User: The target is Cupin, with this sequence: MPDLMPLVSSHMQAARADEHGRSAELVLRDGVLRQSIIALREGTELAEHNAPHAASLQVLVGRVRVTGEDDPVLTAGELHALTHQRHAVVALEDSVFLLTTVTSQPGEPPQRA

The starting minibinder is: GVEERFEGLSEEEAEDKLYLMYLLYGTASSEEERRRFRRAGRQLRRYFRRRGLYRLARRVYYYFLAQ

Folding the sequences together gives this model.
Amino acid sequence: MPDLMPLVSSHMQAARADEHGRSAELVLRDGVLRQSIIALREGTELAEHNAPHAASLQVLVGRVRVTGEDDPVLTAGELHALTHQRHAVVALEDSVFLLTTVTSQPGEPPQRA
Amino acid sequence: GVEERFEGLSEEEAEDKLYLMYLLYGTASSEEERRRFRRAGRQLRRYFRRRGLYRLARRVYYYFLAQ
Repeated sequence: MPDLMPLVSSHMQAARADEHGRSAELVLRDGVLRQSIIALREGTELAEHNAPHAASLQVLVGRVRVTGEDDPVLTAGELHALTHQRHAVVALEDSVFLLTTVTSQPGEPPQRA
Repeated sequence: GVEERFEGLSEEEAEDKLYLMYLLYGTASSEEERRRFRRAGRQLRRYFRRRGLYRLARRVYYYFLAQ
């Protein structure tokens, strides 16, 4: 069973050192379920090119804005469902979050935003 | 090229690596960086198709080339 706390620290260090201000790791996969830890240096954005079937975002450290509808600002401990449309996550400060997605199965058409 | 990073991987390992590349593509901050991801996607799609790995090739298209 992975312990996310050491991963928060290591990925934040990697994102700060990264030329593009990011670091990511797939930490759990079970069929269509994926959970990834993502670190973004302040000002870095994660944009969805294709909307997944379902997704959620849980902030572990820092502060992010989720754009698309209400554009909520989320801080550590907050969990937000990403609806069935395109979103972007903007790091308002150095941040680490857990992204949970349900992907389409192989052979299914891509879901569009 | 980018194909070398996929040599020796099981299909499952390759799918995981493609997903991580897709997440990183979502963090691209410039059009030049986005073009590099799309170029890598075209190379990988060709590589997988030549090897008969059509599921992986469709995944690459979905992630990098469909938009």

All structures and binding outcomes here are computed, not measured. What does the binder mutation Gly26→Ala do?

Advisor: Predicted binding is weaker. Gly26, in the binder's second helix, makes a backbone-to-backbone hydrogen bond with target Ala47. Alanine adds only a methyl group, yet the variant cannot be placed reliably on the target, so the cause is unclear.

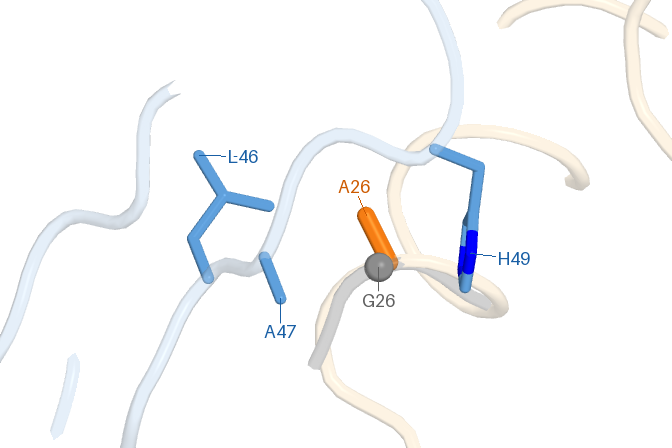
Gly26→Ala beside target Leu46, Ala47 and His49, with the old side chain gray, the new one orange and target residues blue. Throughout, dashed lines are the polar contacts of just the one model drawn; the text goes by what most predictions agree on, which may be fewer bonds.

User: What about Arg45→Ala + Arg55→Tyr + Arg59→Lys?

Advisor: The combination is predicted to be harmless but no better, so the parent sequence stays. Position 45, in helix 3, has no lasting target contact either way. In helix 4, Tyr55 keeps arginine's contact with target Pro106, adds Gln105 and hydrogen-bonds to the Ser104 backbone. Lys59 also bonds to Ser104, which Arg59 only grazes.

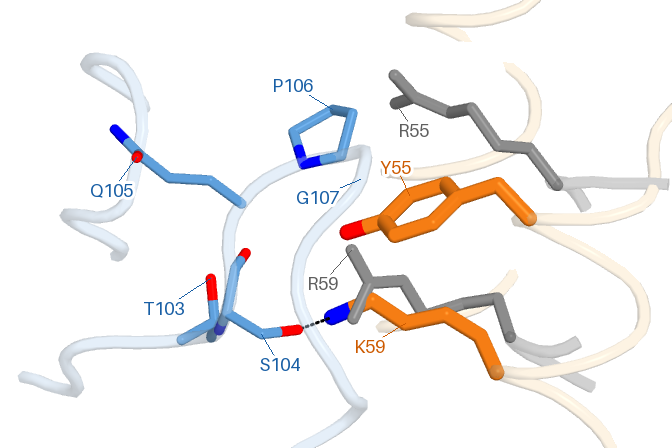
Arg55→Tyr + Arg59→Lys near target Ser104, Gln105 and Pro106.

User: And Gly26→Ala + Arg55→Tyr?

Advisor: This variant ranks worse. The original residues meet target Ala47 and Pro106, but their replacements have no dependable placement. Tyr55 does not rescue Ala26 in this sequence.

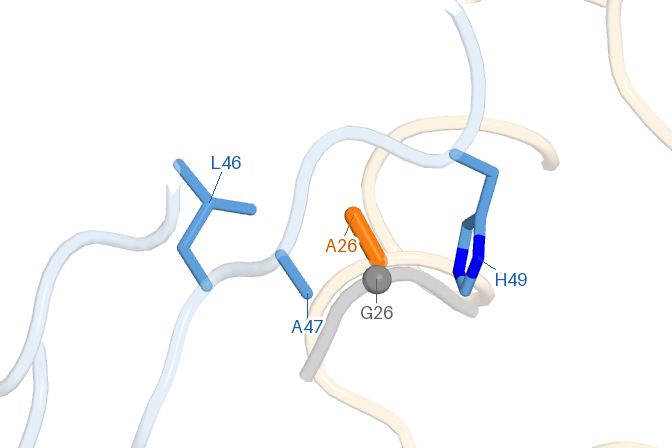
Gly26→Ala with target Leu46, Ala47 and His49.

User: How does Gly26→Asp + Glu33→Leu fare?

Advisor: Computed binding goes down, and the complex becomes uncertain. Glu33, in helix 3, hydrogen-bonds to target His20 and forms a salt bridge with Arg22; leucine can do neither. Asp26 also brings a charge beside the bond to target Ala47. Either mutation could be responsible.

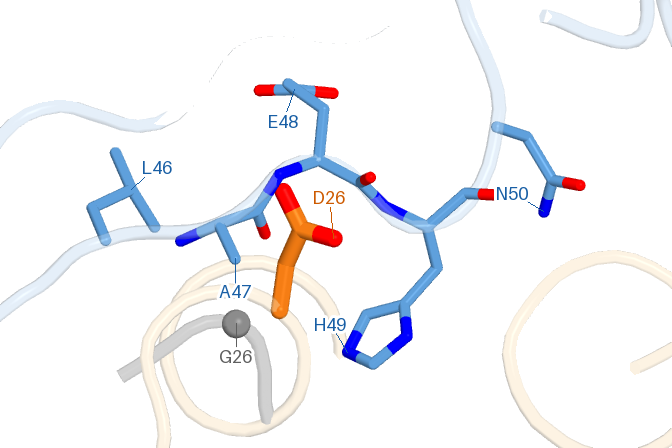
Gly26→Asp, laid onto the parent's pose, near target Ala47, Glu48 and His49.

User: What happens with Glu12→Asn + Asp16→Leu?

Advisor: The modelled interaction gets weaker, with no trustworthy bound arrangement. Both helix 2 acids form salt bridges with target Arg29, and Asp16 also rests against target Leu26. Neutral replacements probably suffer from losing that charge pairing.

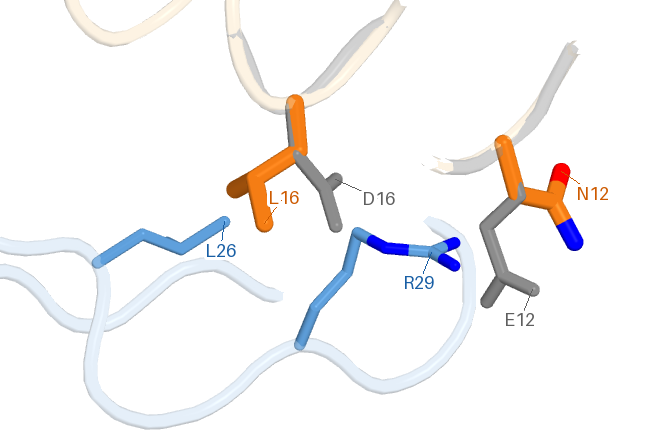
Glu12→Asn + Asp16→Leu, laid onto the parent's pose, beside target Leu26 and Arg29.

User: And Gly26→Met + Ala28→Ser + Arg55→Tyr?

Advisor: Predicted binding is stronger, and this becomes the parent sequence. Met26 keeps the backbone bond to target Ala47 and lays its flexible, nonpolar side chain against Leu46 and His49. Loop residue Ser28 only brushes target His20, and Tyr55 skims Ser104. Elsewhere, binder Leu23 gains contact with target Ala24, Thr27 reaches target Leu40, and the Leu24 backbone bonds to target Arg22, while Leu20 leaves target Glu25. Closer seating of helix 2 may explain the gain, but no single mutation can be credited.

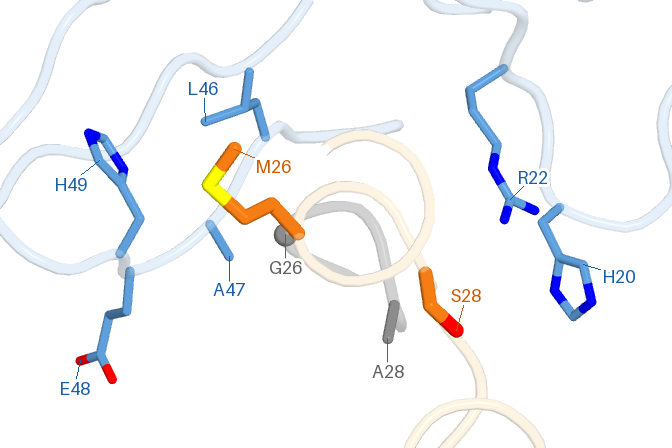
Gly26→Met + Ala28→Ser with target His20, Arg22, Leu46, Ala47 and His49.

User: What does Ser30→Asp do?

Advisor: It ranks better and is carried forward. Ser30, in the loop after helix 2, hardly reaches target His20, whereas aspartate sits against it. Binder Arg34 also gains a hydrogen bond to target His49. These gains apparently outweigh the nearby negative charge of target Glu19.

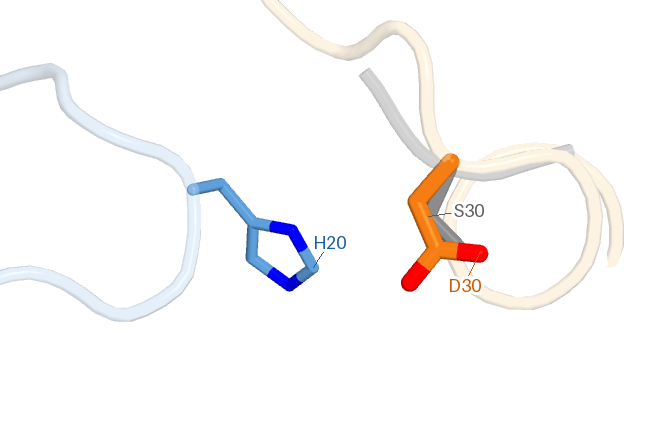
Ser30→Asp beside target His20.

User: What about Leu24→Tyr + Met26→Ser?

Advisor: Computed binding goes down sharply. In the parent, Leu24 contacts target Arg22 and Met26 lies against target Leu46; the variant's position is unresolved. One side chain grows while the other shrinks and turns polar, and this pair alone cannot separate their effects.

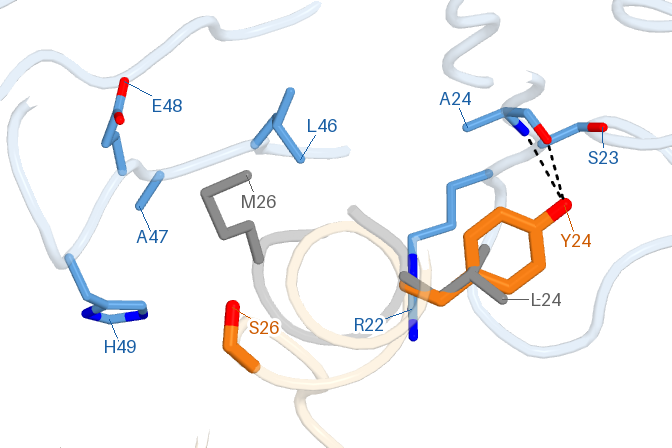
Leu24→Tyr + Met26→Ser near target Arg22, Ala24, Leu46 and Ala47.

User: And Tyr19→Ile + Met26→Arg + Arg58→Lys?

Advisor: This ranks far worse and yields no reliable complex. Tyr19, in helix 2, lies against target Leu26 and Arg34 and hydrogen-bonds to Thr101, which isoleucine's side chain cannot do. Arg26 puts charge where methionine meets nonpolar target Leu46, and Lys58 shortens the side chain touching target Pro110. Any of these could contribute.

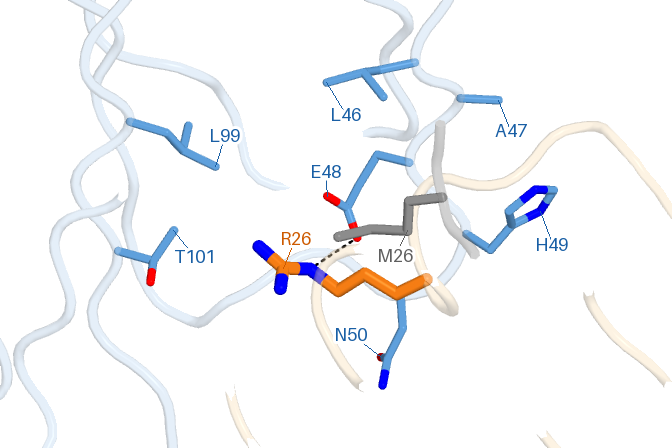
Met26→Arg among target Leu46, His49, Leu99 and Thr101.

User: How does Leu24→Glu fare?

Advisor: It is predicted to be harmful. Glutamate still touches target Arg22 but forms no salt bridge, and the backbone hydrogen bond disappears. New contacts from binder Leu20 to target Glu25 and Leu26, and from Tyr22 to target Asn50, apparently fail to compensate.

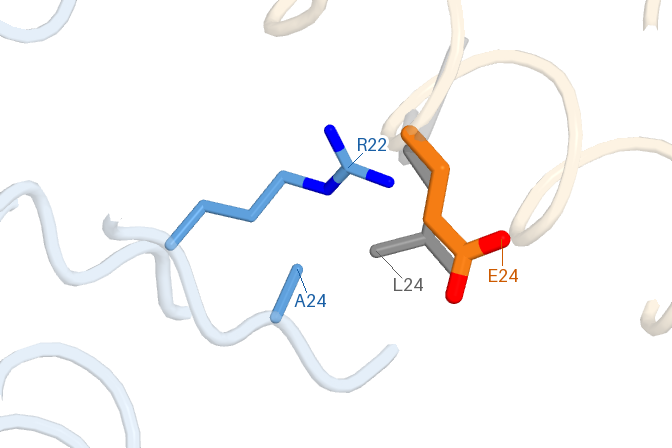
Leu24→Glu beside target Arg22 and Ala24.

User: And Leu24→Met?

Advisor: Predicted binding is about the same, so the parent keeps leucine. Methionine, similarly sized and nonpolar, preserves both the contact and the backbone bond with target Arg22. It also reaches target Ala24, without evident benefit.

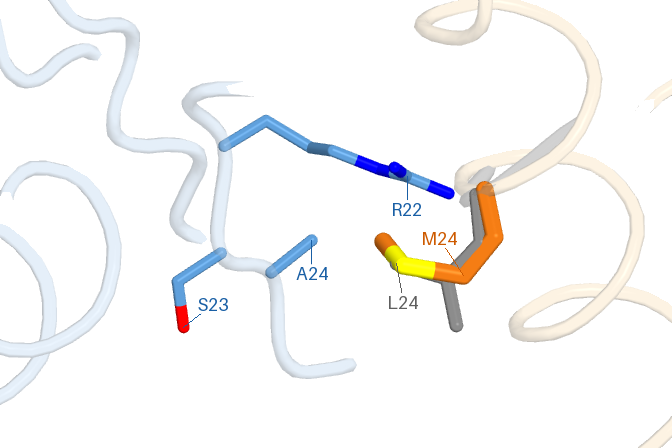
Leu24→Met with target Arg22, Ser23 and Ala24.

User: What does Leu23→Ala do?

Advisor: The modelled interaction gets much weaker. Leu23, in helix 2, nestles against target Ala24, and with alanine the binder has no convincing placement. This single mutation suggests that leucine's nonpolar bulk anchors the helix on the target's strands.

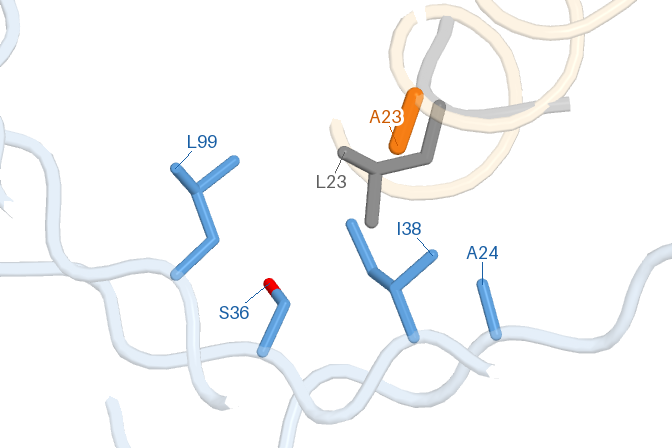
Leu23→Ala, laid onto the parent's pose, near target Ala24, Ser36, Ile38 and Leu99.

User: What about Leu24→Trp?

Advisor: Predicted binding is far weaker. Leucine's contacts with target Arg22 give way to an uncertain complex. Tryptophan's fused rings may fit poorly here, though no contacts establish that.

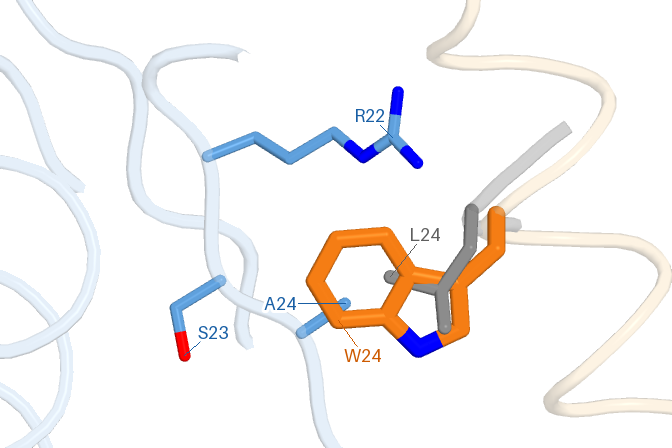
Leu24→Trp beside target Arg22, Ser23 and Ala24.

User: And Leu24→Tyr alone?

Advisor: Computed binding goes up, and Tyr24 joins the parent sequence. It retains leucine's interactions with target Arg22, extends across Ser23 and Ala24, and hydrogen-bonds to the Ala24 backbone. A single ring with a hydroxyl seems well suited to this strand. Binder Asp30 also no longer sits close to target Glu19. The earlier loss with Leu24→Tyr + Met26→Ser therefore points to Ser26, at least alongside tyrosine.

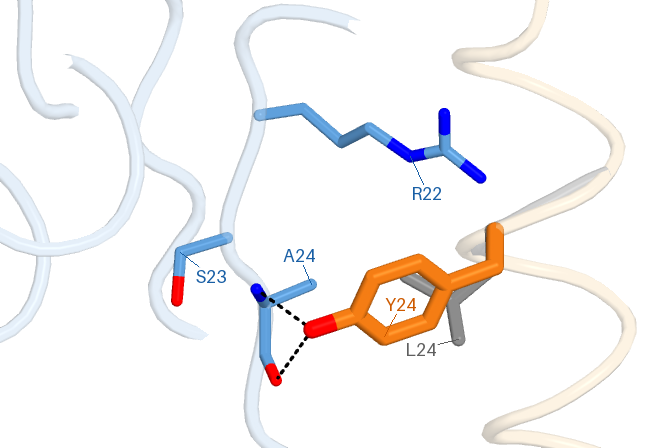
Leu24→Tyr beside target Arg22, Ser23 and Ala24.

User: What happens with Glu33→Gln + Phe37→Gln + Gln67→Thr?

Advisor: The variant ranks far worse, with no dependable bound structure. Glu33 touches target His20 and pairs with Arg22, while Phe37 and the terminal Gln67 only graze target Arg22 and His49, respectively. Losing the salt bridge is a plausible cause, though removing phenylalanine could also unsettle helix 3.

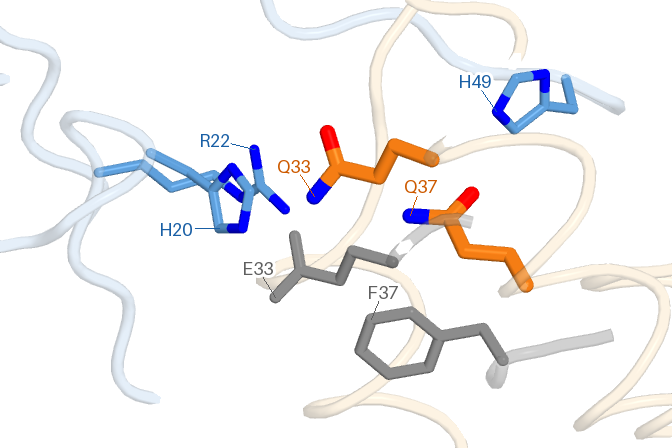
Glu33→Gln + Phe37→Gln near target His20, Arg22 and His49.

User: How about Met26→Ala + Arg59→Lys?

Advisor: The pair is predicted to be helpful, and both mutations are kept. Ala26 gives up methionine's contacts with target Leu46, Ala47 and Glu48 but holds the Ala47 backbone bond. Lys59, like arginine, bonds to target Thr103 and Ser104 near the positive Arg34, but loses the bond to the Ser104 backbone. Binder Tyr22 gains hydrogen bonds to target Glu48 and the His49 backbone, Leu20 regains target Glu25, and Tyr19 leaves target Leu26.

The smaller residue may let Tyr22 settle, though neither mutation is isolated. Since Ala26 is harmful in the starting design, its effect seems to depend on the surrounding sequence.

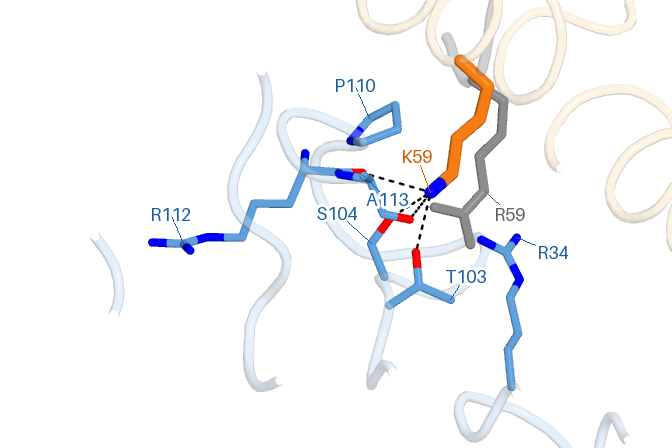
Arg59→Lys near target Arg34, Thr103 and Ser104.

User: And Tyr19→Asp + Tyr22→Thr?

Advisor: Computed binding drops steeply. Asp19 replaces tyrosine's contact with target Arg34 with a salt bridge, and binder Tyr63 meets target Asn50, but Thr22 loses the bonds to target Glu48 and His49. The new charge pair apparently cannot make up for the two aromatic side chains.

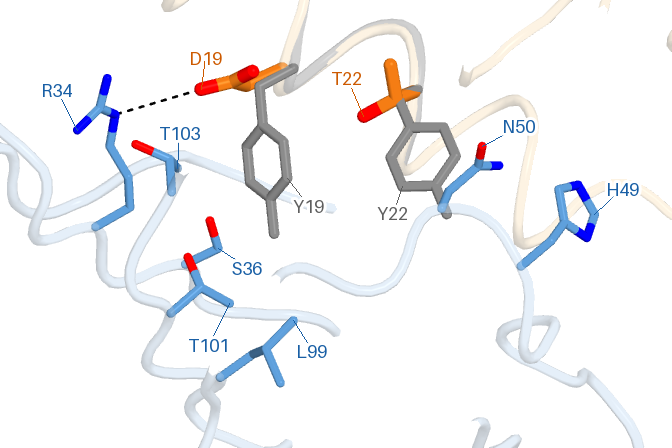
Tyr19→Asp + Tyr22→Thr with target Arg34, His49 and Asn50.

User: What about Leu20→Ile + Tyr22→Thr + Arg58→Val?

Advisor: It ranks worse. Ile20 shifts from target Ala24 and Glu25 to Glu25 and Leu26. Thr22 again loses tyrosine's hydrogen bonds, and Val58 scarcely reaches target Pro110, where arginine rests. Binder Tyr19 and Tyr63 gain contacts with target Leu26 and Asn50, respectively, but the shorter reach at 22 and 58 may cost more.

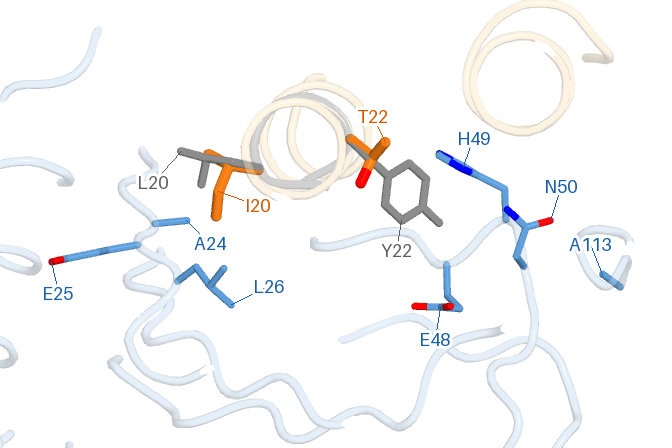
Leu20→Ile + Tyr22→Thr near target Ala24, Glu25, Leu26, Glu48 and His49.

User: Which design is best overall, and what does this target want from a binder?

Advisor: The best carries Leu24→Tyr + Gly26→Ala + Ala28→Ser + Ser30→Asp + Arg55→Tyr + Arg59→Lys. It ranks far better than the start and has a confidently predicted interface. Its sequence is: GVEERFEGLSEEEAEDKLYLMYLYYATSSDEEERRRFRRAGRQLRRYFRRRGLYYLARKVYYYFLAQ

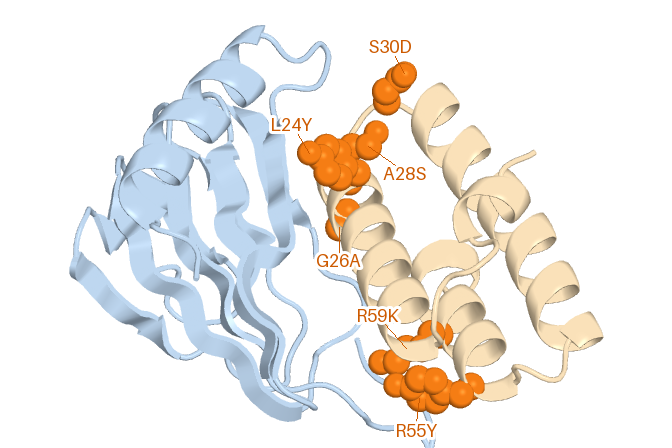
The whole complex, with the target pale blue, the binder pale orange and side chains that differ from the start as orange spheres.

The predictions favor an interface carried by binder helix 2. Single mutations give the clearest evidence: nonpolar Leu23 against target Ala24 and Ile38, Tyr24 along the target strand from Arg22 to Ala24, and, in the following loop, Asp30 against target His20.

Combined mutations suggest keeping acids at binder positions 12 and 16 for target Arg29 and at 33 for target Arg22, with tyrosines at 19 for target Arg34 and at 22 for target Glu48 and His49. Position 26 bonds to target Ala47 through its backbone and accepts methionine or alanine in a suitable sequence. Helix 4 meets the target loop from Thr103 to Pro110 through Tyr55, Arg58 and Lys59, whose individual value is uncertain.

The predictions disfavor alanine at 23 and glutamate or tryptophan at 24. Less directly, they also argue against neutralizing the salt-bridging acids, shortening Tyr19 or Tyr22, and placing polar or charged side chains at 26.